# Substitutions in a minibinder against a TonB C-terminal domain-containing protein

The target was a TonB C-terminal domain-containing protein from *Mucilaginibacter agri*.

Target sequence: MKTILTILFIAIATTTHAQQIYSTGTVQGVNHTYIVKTRDFPSNNPLVSIANTQNKTSGQRMKSNRLDYVDPVLLGVKINNTALNNIFKEEIEPSVLQRLAANPQNYVGLIINFKQDGSVLDVTFSTQQTSTITPRIFEKIEDRIKSEITATFNQDKIPGIGAPAYTTFNFITKSYIIYFYKLKQVQ

Starting binder sequence: MIELKAKVQFEAFLAQDKGNEKADVTEDMVQEFLNNMDDDPVAQKLKKKYTIKEIVEIFKKLL

Predicted structure:
């Protein structure tokens, strides 16, 4: 009688803990440590941020050397969005990806900070606290973003981007959101 | 419809490490969000339909 109740209680507790990887603190990839910060919004499914401890831009905003800088939209930041989507599709196990795609509310938000040459400097992830994507998978995604994604800018309209004499930026920021239901794949 | 989709994207933006533990909706934060997602169809539709001040009030009501 009591042994059966103990086994049931352990199974319930184990299941509950296994569904929450991310809480305020740190989590480990293979080569990197990630800072996790929890948010209290939205109230029904709170978010977390997940950022490499080696990120150089944490807590910073994009700034230029020109106080009269025009609308950042004129920078015309472009990446290969298909390549970005493919990184997520390839690094997440097919069964996990199919499960994530079944709920249209499942997503990963990205902040990518670029150098002026278009290379990736830093990545920050945001997602639901209940995400089942492991730190090792986020690390693989970050590594591939850093090696495979390059930004271009509309240099014809903003003199000095890519040239140090006119406009320089500490970094150039772009935000993305990846909805898993939109990543439909033939596997 | 557009407003709810944009709210989700704005929440994902706020969750990054800008020190926003709570959803503090300001004109500066909305402007930065729209700039960071300037080629996103949802953000573009929101920007065409509303002023920055109107977007602030919409997001405050939804958050």
């Amino acid at each position: 009688m009591k042994t059966i109740l103990t086994i049931l209680f352990i199974a319930i507790a184990t299941t509950t803990h296994a569904q929450q990887i991310y809480s305020t603190g740190t989590v480990q990839g293979v080569n990197h440590t990630y800072i996790v910060k929890t948010r209290d919004f939205p109230s029904n499914n709170p978010l977390v941020s997940i950022a490499n401890t080696q990120n150089k831009t944490s807590g910073q905003r994009m700034k230029s050397n020109r106080l009269d800088y025009v609308d950042p939209v004129l920078l015309g930041v472009k990446i290969n969005n298909t390549a970005l989507n493919n990184i997520f599709k390839e690094e997440i196990e097919p069964s996990v990806l199919q499960r994530l795609a079944a709920n249209p509310q499942n997503y990963v938000g990205l902040i990518i900070n670029f150098k002026q040459d278009g290379s990736v400097l830093d990545v920050t992830f945001s997602t639901q606290q209940t995400s089942t994507i492991t730190p090792r998978i986020f690390e693989k995604i970050e590594d591939r973003i850093k090696s495979e994604i390059t930004a271009t800018f509309n240099q014809d309209k903003i003199p000095g981007i890519g040239a140090p004499a006119y406009t320089t930026f500490n970094f150039i920021t772009k935000s993305y959101i990846i909805y898993f239901y939109k990543l439909k794949q033939v596997q | 419809m557009i407003e709810l989709k944009a709210k989700v994207q704005f929440e994902a933006f706020l969750a990054q490490d800008k020190g926003n533990e709570k959803a503090d909706v300001t004109e500066d934060m909305v402007q930065e969000f729209l700039n960071n997602m300037d080629d996103d169809p949802v953000a573009q539709k929101l920007k065409k339909k509303y002023t920055i001040k109107e977007i602030v009030e919409i997001f405050k009501k939804l958050l």

All structures and effects on binding were computed, and none was tested by experiment.

## p.Lys18Phe/p.Met29Arg

In the starting design, the first parent sequence, binder loop residue Lys18 lay near the like-charged target Arg61, which Met29 in helix 2 grazed. Adding p.Lys18Phe/p.Met29Arg was predicted to make binding far weaker. No reliable binding mode emerged. Arg29 may have reintroduced the repulsion removed at position 18, although the bulky phenylalanine could also have been responsible.

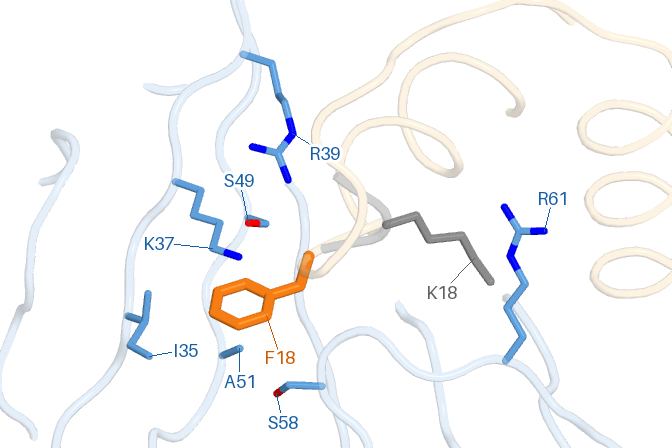
p.Lys18Phe laid onto the parent's pose near target Arg39, Ser58 and Arg61, with the old side chain gray, the new one orange and target residues blue. Dashes in these pictures mark polar contacts in a single prediction; a bond that most other predictions lack is treated as absent in the text.

## p.Asn35Tyr/p.Asp39Tyr

Binder Asn35, in helix 2, rested against target Pro72, and loop residue Asp39 formed a salt bridge with target Lys174. With both changed to tyrosine, the parent sequence was expected to remain much the better binder. The candidate could not be placed with confidence, perhaps because it lost a charge pair while gaining two large rings.

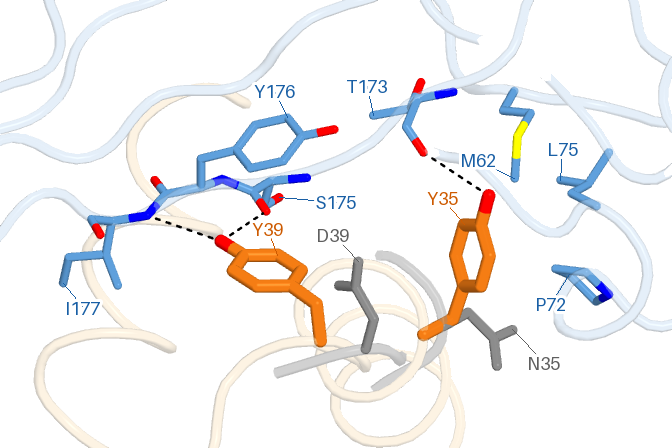
p.Asn35Tyr/p.Asp39Tyr with target Pro72, Leu75 and Tyr176.

## p.Asn36Phe

Binder Asn36, in helix 2, lay against target strand residue Ser175, and their backbones shared a hydrogen bond. Relative to the parent sequence, p.Asn36Phe was predicted to be highly detrimental. No dependable complex resulted, suggesting that a phenyl ring did not fit where the backbones came so close.

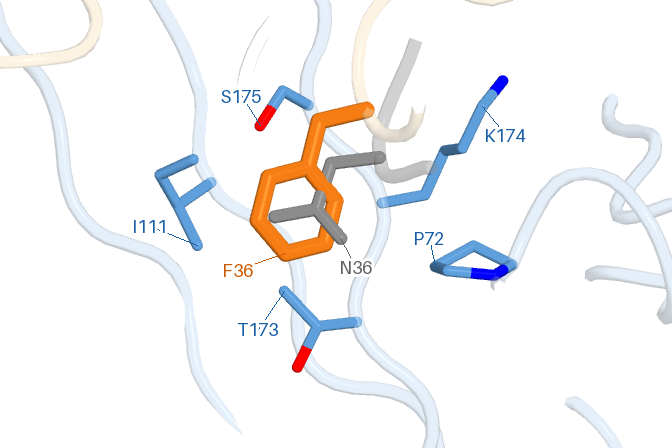
p.Asn36Phe with target Thr173, Lys174 and Ser175.

## p.Lys7Val/p.Glu21Ser

Binder Lys7, in helix 1, brushed target Pro42, while loop residue Glu21 made a backbone hydrogen bond with target Asp40. The pair p.Lys7Val/p.Glu21Ser greatly weakened the modelled association, leaving the binder's position uncertain. The contacts did not explain this, since serine can form the same backbone bond.

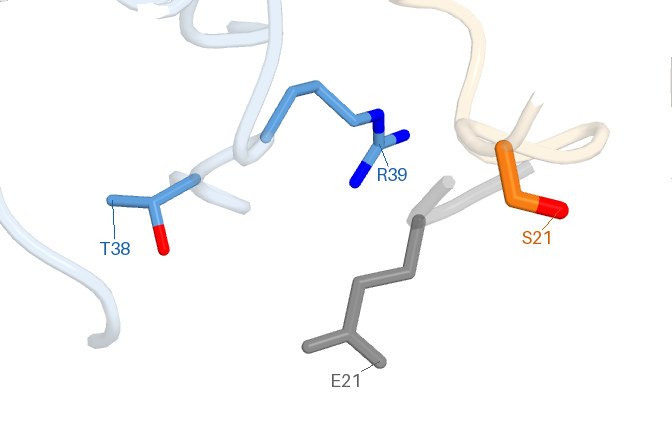
p.Glu21Ser laid onto the parent's pose beside target Thr38 and Arg39.

## p.Ala23Asp/p.Asp39Glu

In the binder's loops, Ala23 touched target Phe41 and Asp39 paired with target Lys174. Adding p.Ala23Asp/p.Asp39Glu was expected to make binding much weaker. No convincing pose was found. A carboxylate against the nonpolar Phe41 was a plausible cause, but the longer acid at position 39 may also have disturbed the salt bridge.

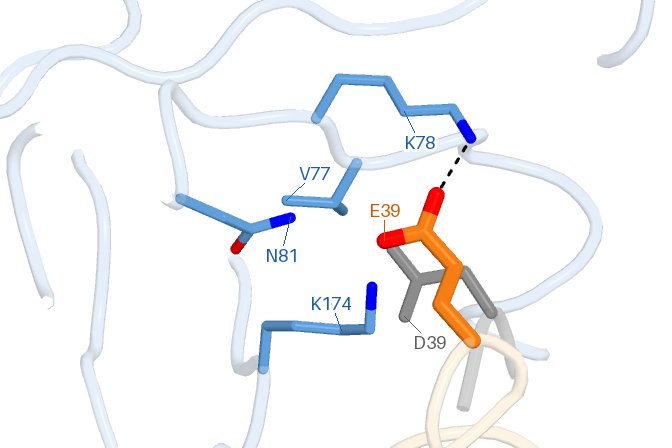
p.Asp39Glu with target Lys78, Asn81 and Lys174.

## p.Glu11Met/p.Ala12Leu

In binder helix 1, Glu11 lay against target Phe41 and Pro42, while Ala12 touched target Tyr107 and hydrogen-bonded through its backbone to Ser126. Against p.Glu11Met/p.Ala12Leu, the parent sequence was predicted to be the better binder. The candidate sat differently, with Leu12 on target Phe41 and Met11 lacking a stable partner. Leucine may have been too large for the alanine's site.

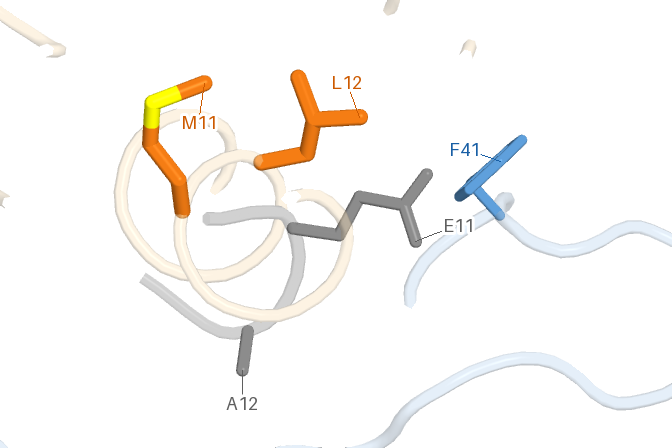
p.Glu11Met/p.Ala12Leu near target Phe41, with the old binder laid onto the new pose.

## p.Glu32Ala/p.Asp38Glu

Binder Glu32, in helix 2, formed a salt bridge with target Arg61, and loop residue Asp38 formed another with target Lys174 while touching Val73. The pair p.Glu32Ala/p.Asp38Glu was computed to be strongly detrimental. The binding mode became uncertain, possibly because one acid was removed as the other was lengthened.

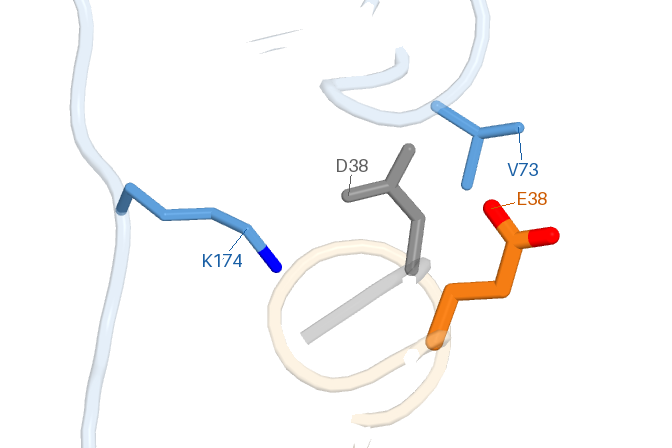
p.Asp38Glu with target Val73 and Lys174.

## p.Ala12Phe/p.Gln16Lys

In binder helix 1, Ala12 met target Tyr107 and Ser126, and Gln16 met target Ile111. Relative to the parent sequence, p.Ala12Phe/p.Gln16Lys sharply weakened the predicted association. There was no trustworthy pose, but a ring and a long charged side chain may have held the helix away from the target's strands.

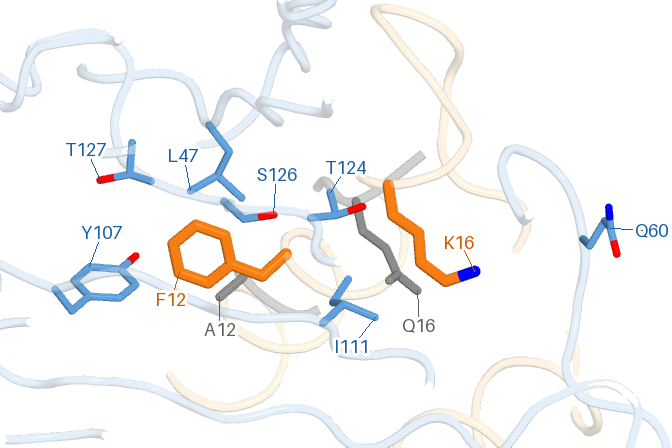
p.Ala12Phe/p.Gln16Lys with target Tyr107, Ile111 and Ser126.

## p.Glu11Gln/p.Lys45Glu

Binder Glu11 contacted target Phe41 and Pro42, whereas Lys45, in helix 3, had no persistent contact. Adding p.Glu11Gln/p.Lys45Glu was predicted to make binding weaker, so the starting design remained the parent sequence. Gln11 kept Phe41 but not Pro42, and Glu45 found no partner. Reduced contact with this target loop may have contributed.

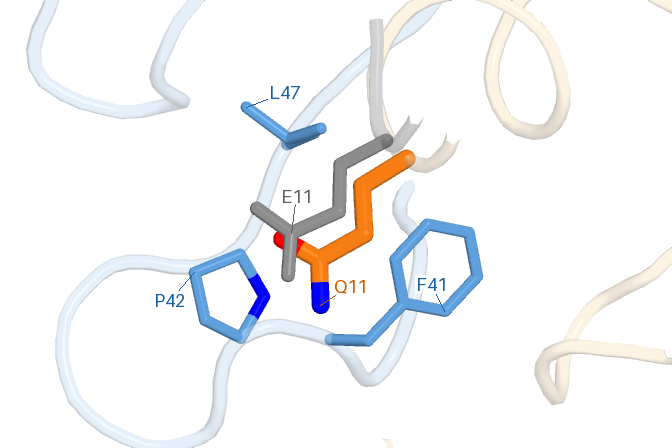
p.Glu11Gln with target Phe41, Pro42 and Leu47.

## p.Asn36Thr

Binder Asn36, paired backbone to backbone with target Ser175, became threonine. With this substitution, the parent sequence was expected to be outperformed, and the candidate took its place.

Thr36 kept the backbone bond, added another hydrogen bond to Ser175 and extended its packing to target Thr173 and Lys174. Elsewhere, binder Gln16 reached target Thr124, while binder Asp17 lost its hydrogen bond to target Ser58. A compact side chain offering both a hydroxyl and a methyl group probably suited a site too tight for phenylalanine.

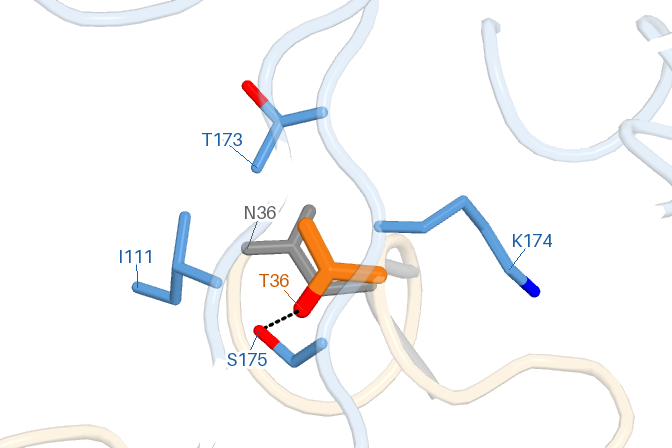
p.Asn36Thr with target Thr173, Lys174 and Ser175.

## p.Gln9Phe/p.Glu11Gln

In binder helix 1, Gln9 touched target Ile177, and Glu11 touched target Phe41 and Pro42. Relative to the new parent sequence, p.Gln9Phe/p.Glu11Gln was predicted to be detrimental. Phe9 retained Ile177, but the binder shifted, bringing Gln11 onto target Leu47 and Tyr107. Binder Ala12 exchanged target Tyr107 and Ser126 for Ile177, and binder Phe13 left target Ile111. New contacts near the binder's N-terminus apparently did not compensate.

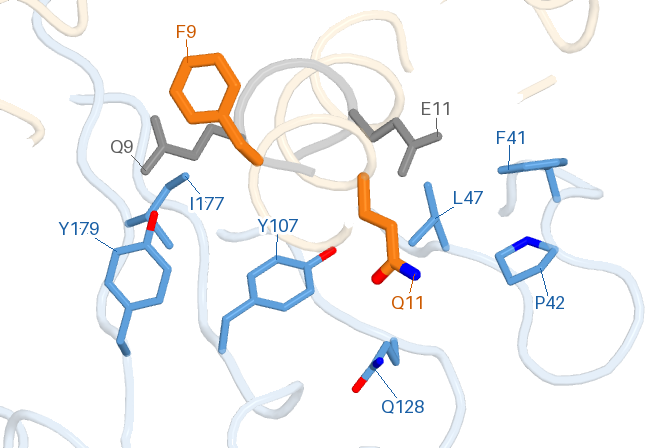
p.Gln9Phe/p.Glu11Gln with target Phe41, Leu47, Tyr107 and Ile177.

## p.Glu11Gln

Alone, p.Glu11Gln neutralized the binder side chain beside target Phe41 and Pro42. It greatly weakened the modelled association. Gln11 touched target Phe41 and Leu47, binder Ala15 lost Phe41 and its backbone bond to target Arg39, and binder Gln16 lost target Leu110. A small chemical change thus seemed to loosen contacts farther along the helix.

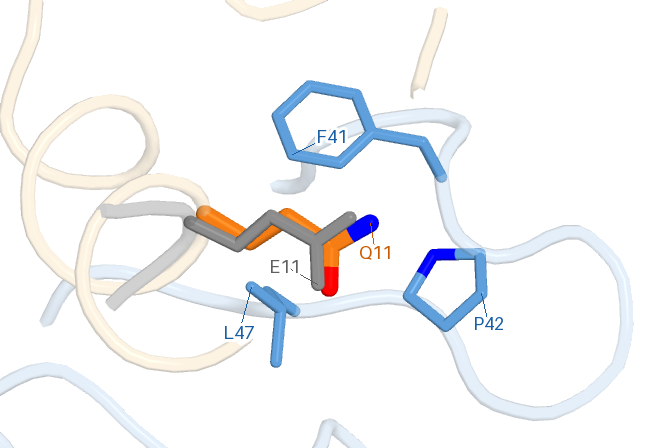
p.Glu11Gln beside target Phe41, Pro42 and Leu47.

## p.Val8Ala/p.Ala15Gly

In binder helix 1, Val8 leaned on target Tyr107, while Ala15 met target Phe41 and Leu47 and bonded through its backbone to Arg39. Adding p.Val8Ala/p.Ala15Gly was expected to make binding far weaker. No clear pose remained. Both substitutions removed nonpolar surface, and glycine may also have destabilized the helix.

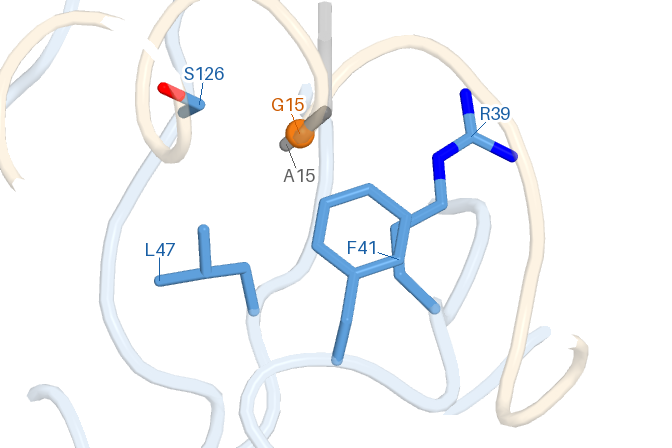
p.Ala15Gly laid onto the parent's pose near target Arg39, Phe41 and Leu47.

## p.Glu21Trp

Binder loop residue Glu21 shared a backbone hydrogen bond with target Asp40. With tryptophan there, the parent sequence was predicted to be by far the better binder. The candidate had no well-defined placement. Serine had also appeared in a poor candidate, so glutamate's charge may have mattered near target Lys37 and Arg39, although its backbone contact did not establish this.

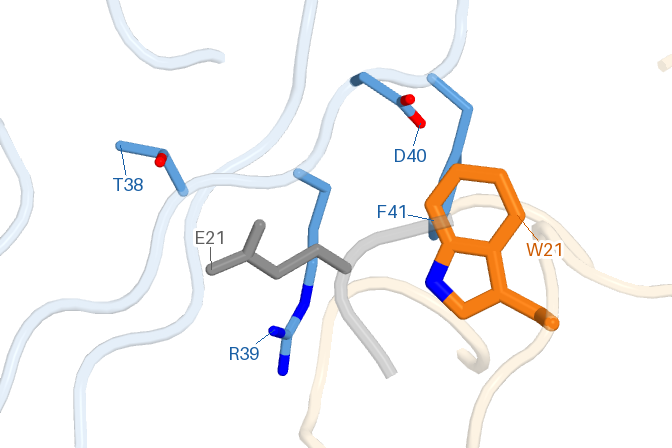
p.Glu21Trp laid onto the parent's pose near target Arg39, Asp40 and Phe41.

## p.Glu11Gln/p.Ala12Ser

Binder Glu11 faced target Phe41 and Pro42, and Ala12 faced target Tyr107 and Ser126. The pair p.Glu11Gln/p.Ala12Ser was computed to be detrimental. Gln11 kept both partners, while Ser12 gained a hydrogen bond to Ser126 but lost Tyr107. Binder Ala15 gained a backbone bond to target Ser49, yet binder Thr36 and Met37 lost packing along target Ser175 to Ile177. The added hydrogen bonds seemingly failed to repay that loss.

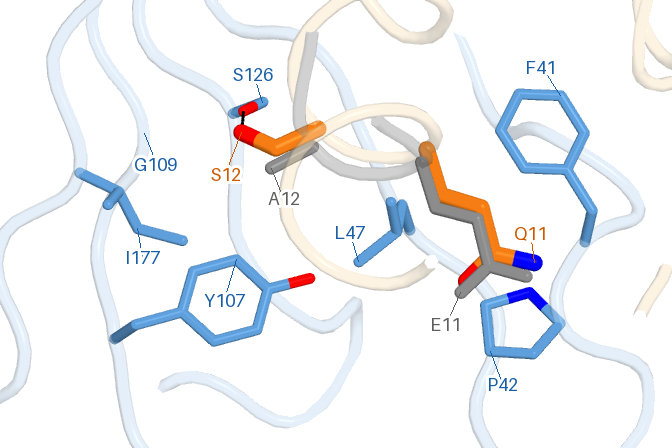
p.Glu11Gln/p.Ala12Ser with target Phe41, Pro42, Tyr107 and Ser126.

## p.Gln9Phe

Binder Gln9, adjoining target Ile177, was changed to phenylalanine on its own. This substitution greatly weakened the predicted association. Phe9 still touched Ile177, but the binder moved, so that Glu11 lost target Phe41 and Ala12 lost target Tyr107 and Ser126. Both candidates containing Phe9 moved Ala12 onto Ile177, suggesting that the ring displaced helix 1. The contacts did not explain why p.Gln9Phe and p.Glu11Gln each fared worse alone than together.

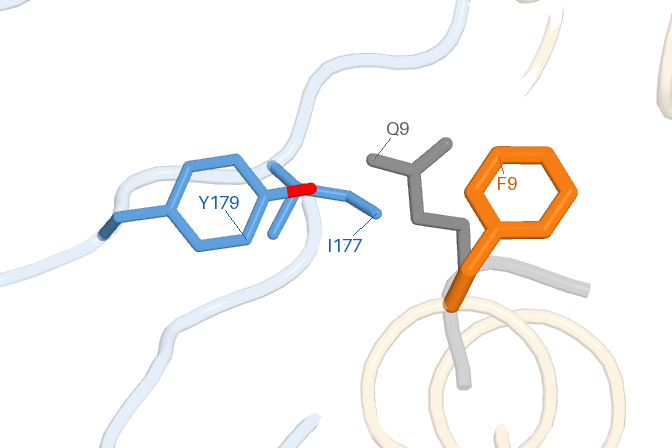
p.Gln9Phe with target Ile177 and Tyr179.

## p.Gln16Gly/p.Met29Ile

In the parent sequence, binder Gln16 lay across target Gly109 to Ile111 and Thr124 to Ser126, hydrogen-bonding to Ser126 and the Ile111 backbone. Binder Met29 had no lasting contact. With p.Gln16Gly/p.Met29Ile, the parent sequence was expected to be outperformed, and both substitutions were carried forward.

Gly16 only skimmed target Ser49, Ile111, Thr124 and Ser126, and Ile29 just reached target Arg61, so the contacts did not account for the gain. Glycine at the end of helix 1 may have relieved crowding or spared the burial of a polar amide, but neither substitution was examined alone.

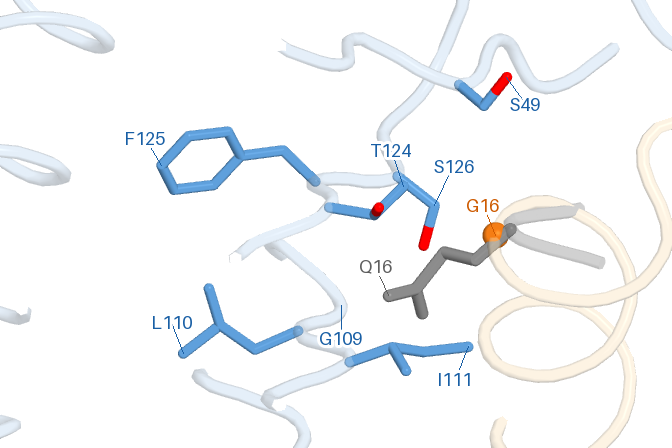
p.Gln16Gly with target Ser49, Ile111, Thr124 and Ser126.

## p.Glu11Gln/p.Lys18Leu

Binder Glu11 contacted target Phe41 and Pro42, while Lys18 pressed against the similarly charged target Arg61. Relative to the parent sequence, p.Glu11Gln/p.Lys18Leu was predicted to be beneficial, and both substitutions were kept.

Gln11 preserved both contacts, and Leu18 settled against target Thr124. Binder Val8 reached target Tyr179, and the backbones of binder Asp17 and Glu21 bonded to target Arg39, although binder Glu32 lost its salt bridge with Arg61. Leucine plausibly replaced repulsion with nonpolar contact. Phenylalanine had also removed the charge, but it was bulkier and came with Arg29. Since p.Glu11Gln had been unfavorable alone, Leu18 seemed the likelier contributor, though the parent sequence had changed in between.

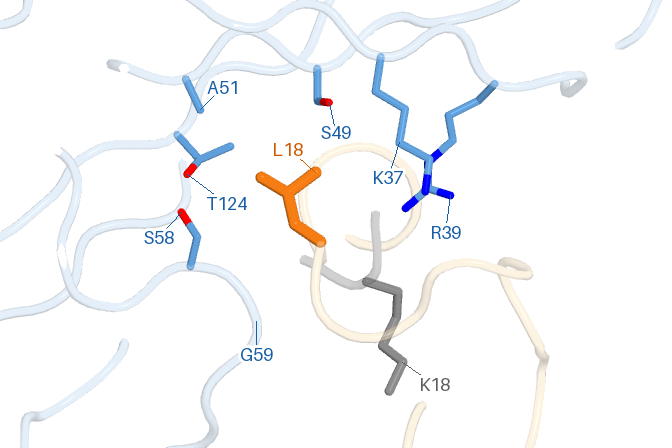
p.Lys18Leu with target Arg39, Ser49, Ala51 and Thr124.

## The resulting design and the target's preferences

The best design carried p.Glu11Gln/p.Gln16Gly/p.Lys18Leu/p.Met29Ile/p.Asn36Thr and was predicted to bind far better than the starting design.

Final binder sequence: MIELKAKVQFQAFLAGDLGNEKADVTEDIVQEFLNTMDDDPVAQKLKKKYTIKEIVEIFKKLL

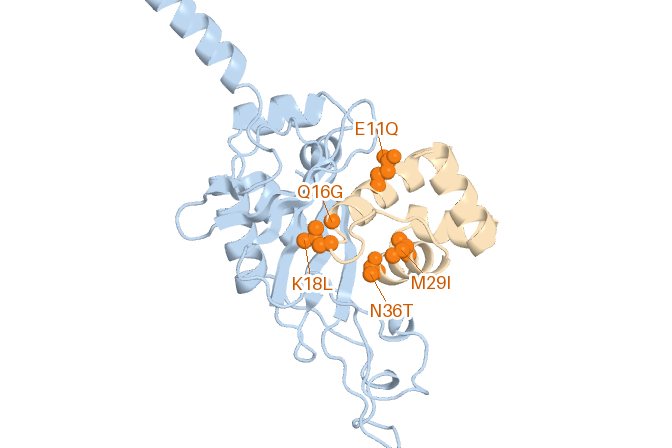
The whole final complex, with the target pale blue, the binder pale orange and side chains differing from the start as orange spheres.

The predictions favored a binder whose helix 1 presented compact nonpolar side chains, with Val8 and Ala12 against target Tyr107 and Ala15 against target Phe41 and Leu47. In helix 2 they favored threonine at position 36, the only gain traced to a single substitution, which joined Met37 along the target strand from Thr173 to Ile177. Binder Asp38 and Asp39 paired with target Lys174, while the backbone of the loop after helix 1 engaged target Arg39. Binder Gly16, Leu18 and Ile29 were favored within pairs of substitutions, and Gln11 only in the candidate containing Leu18.

The predictions disfavored aromatic rings at binder positions 9, 21 and 36. Less certainly, because the substitutions came in pairs, they also disfavored enlarging Ala12, trimming Val8 and Ala15, charging position 23 or 29, and replacing Asp38 or Asp39, even with glutamate.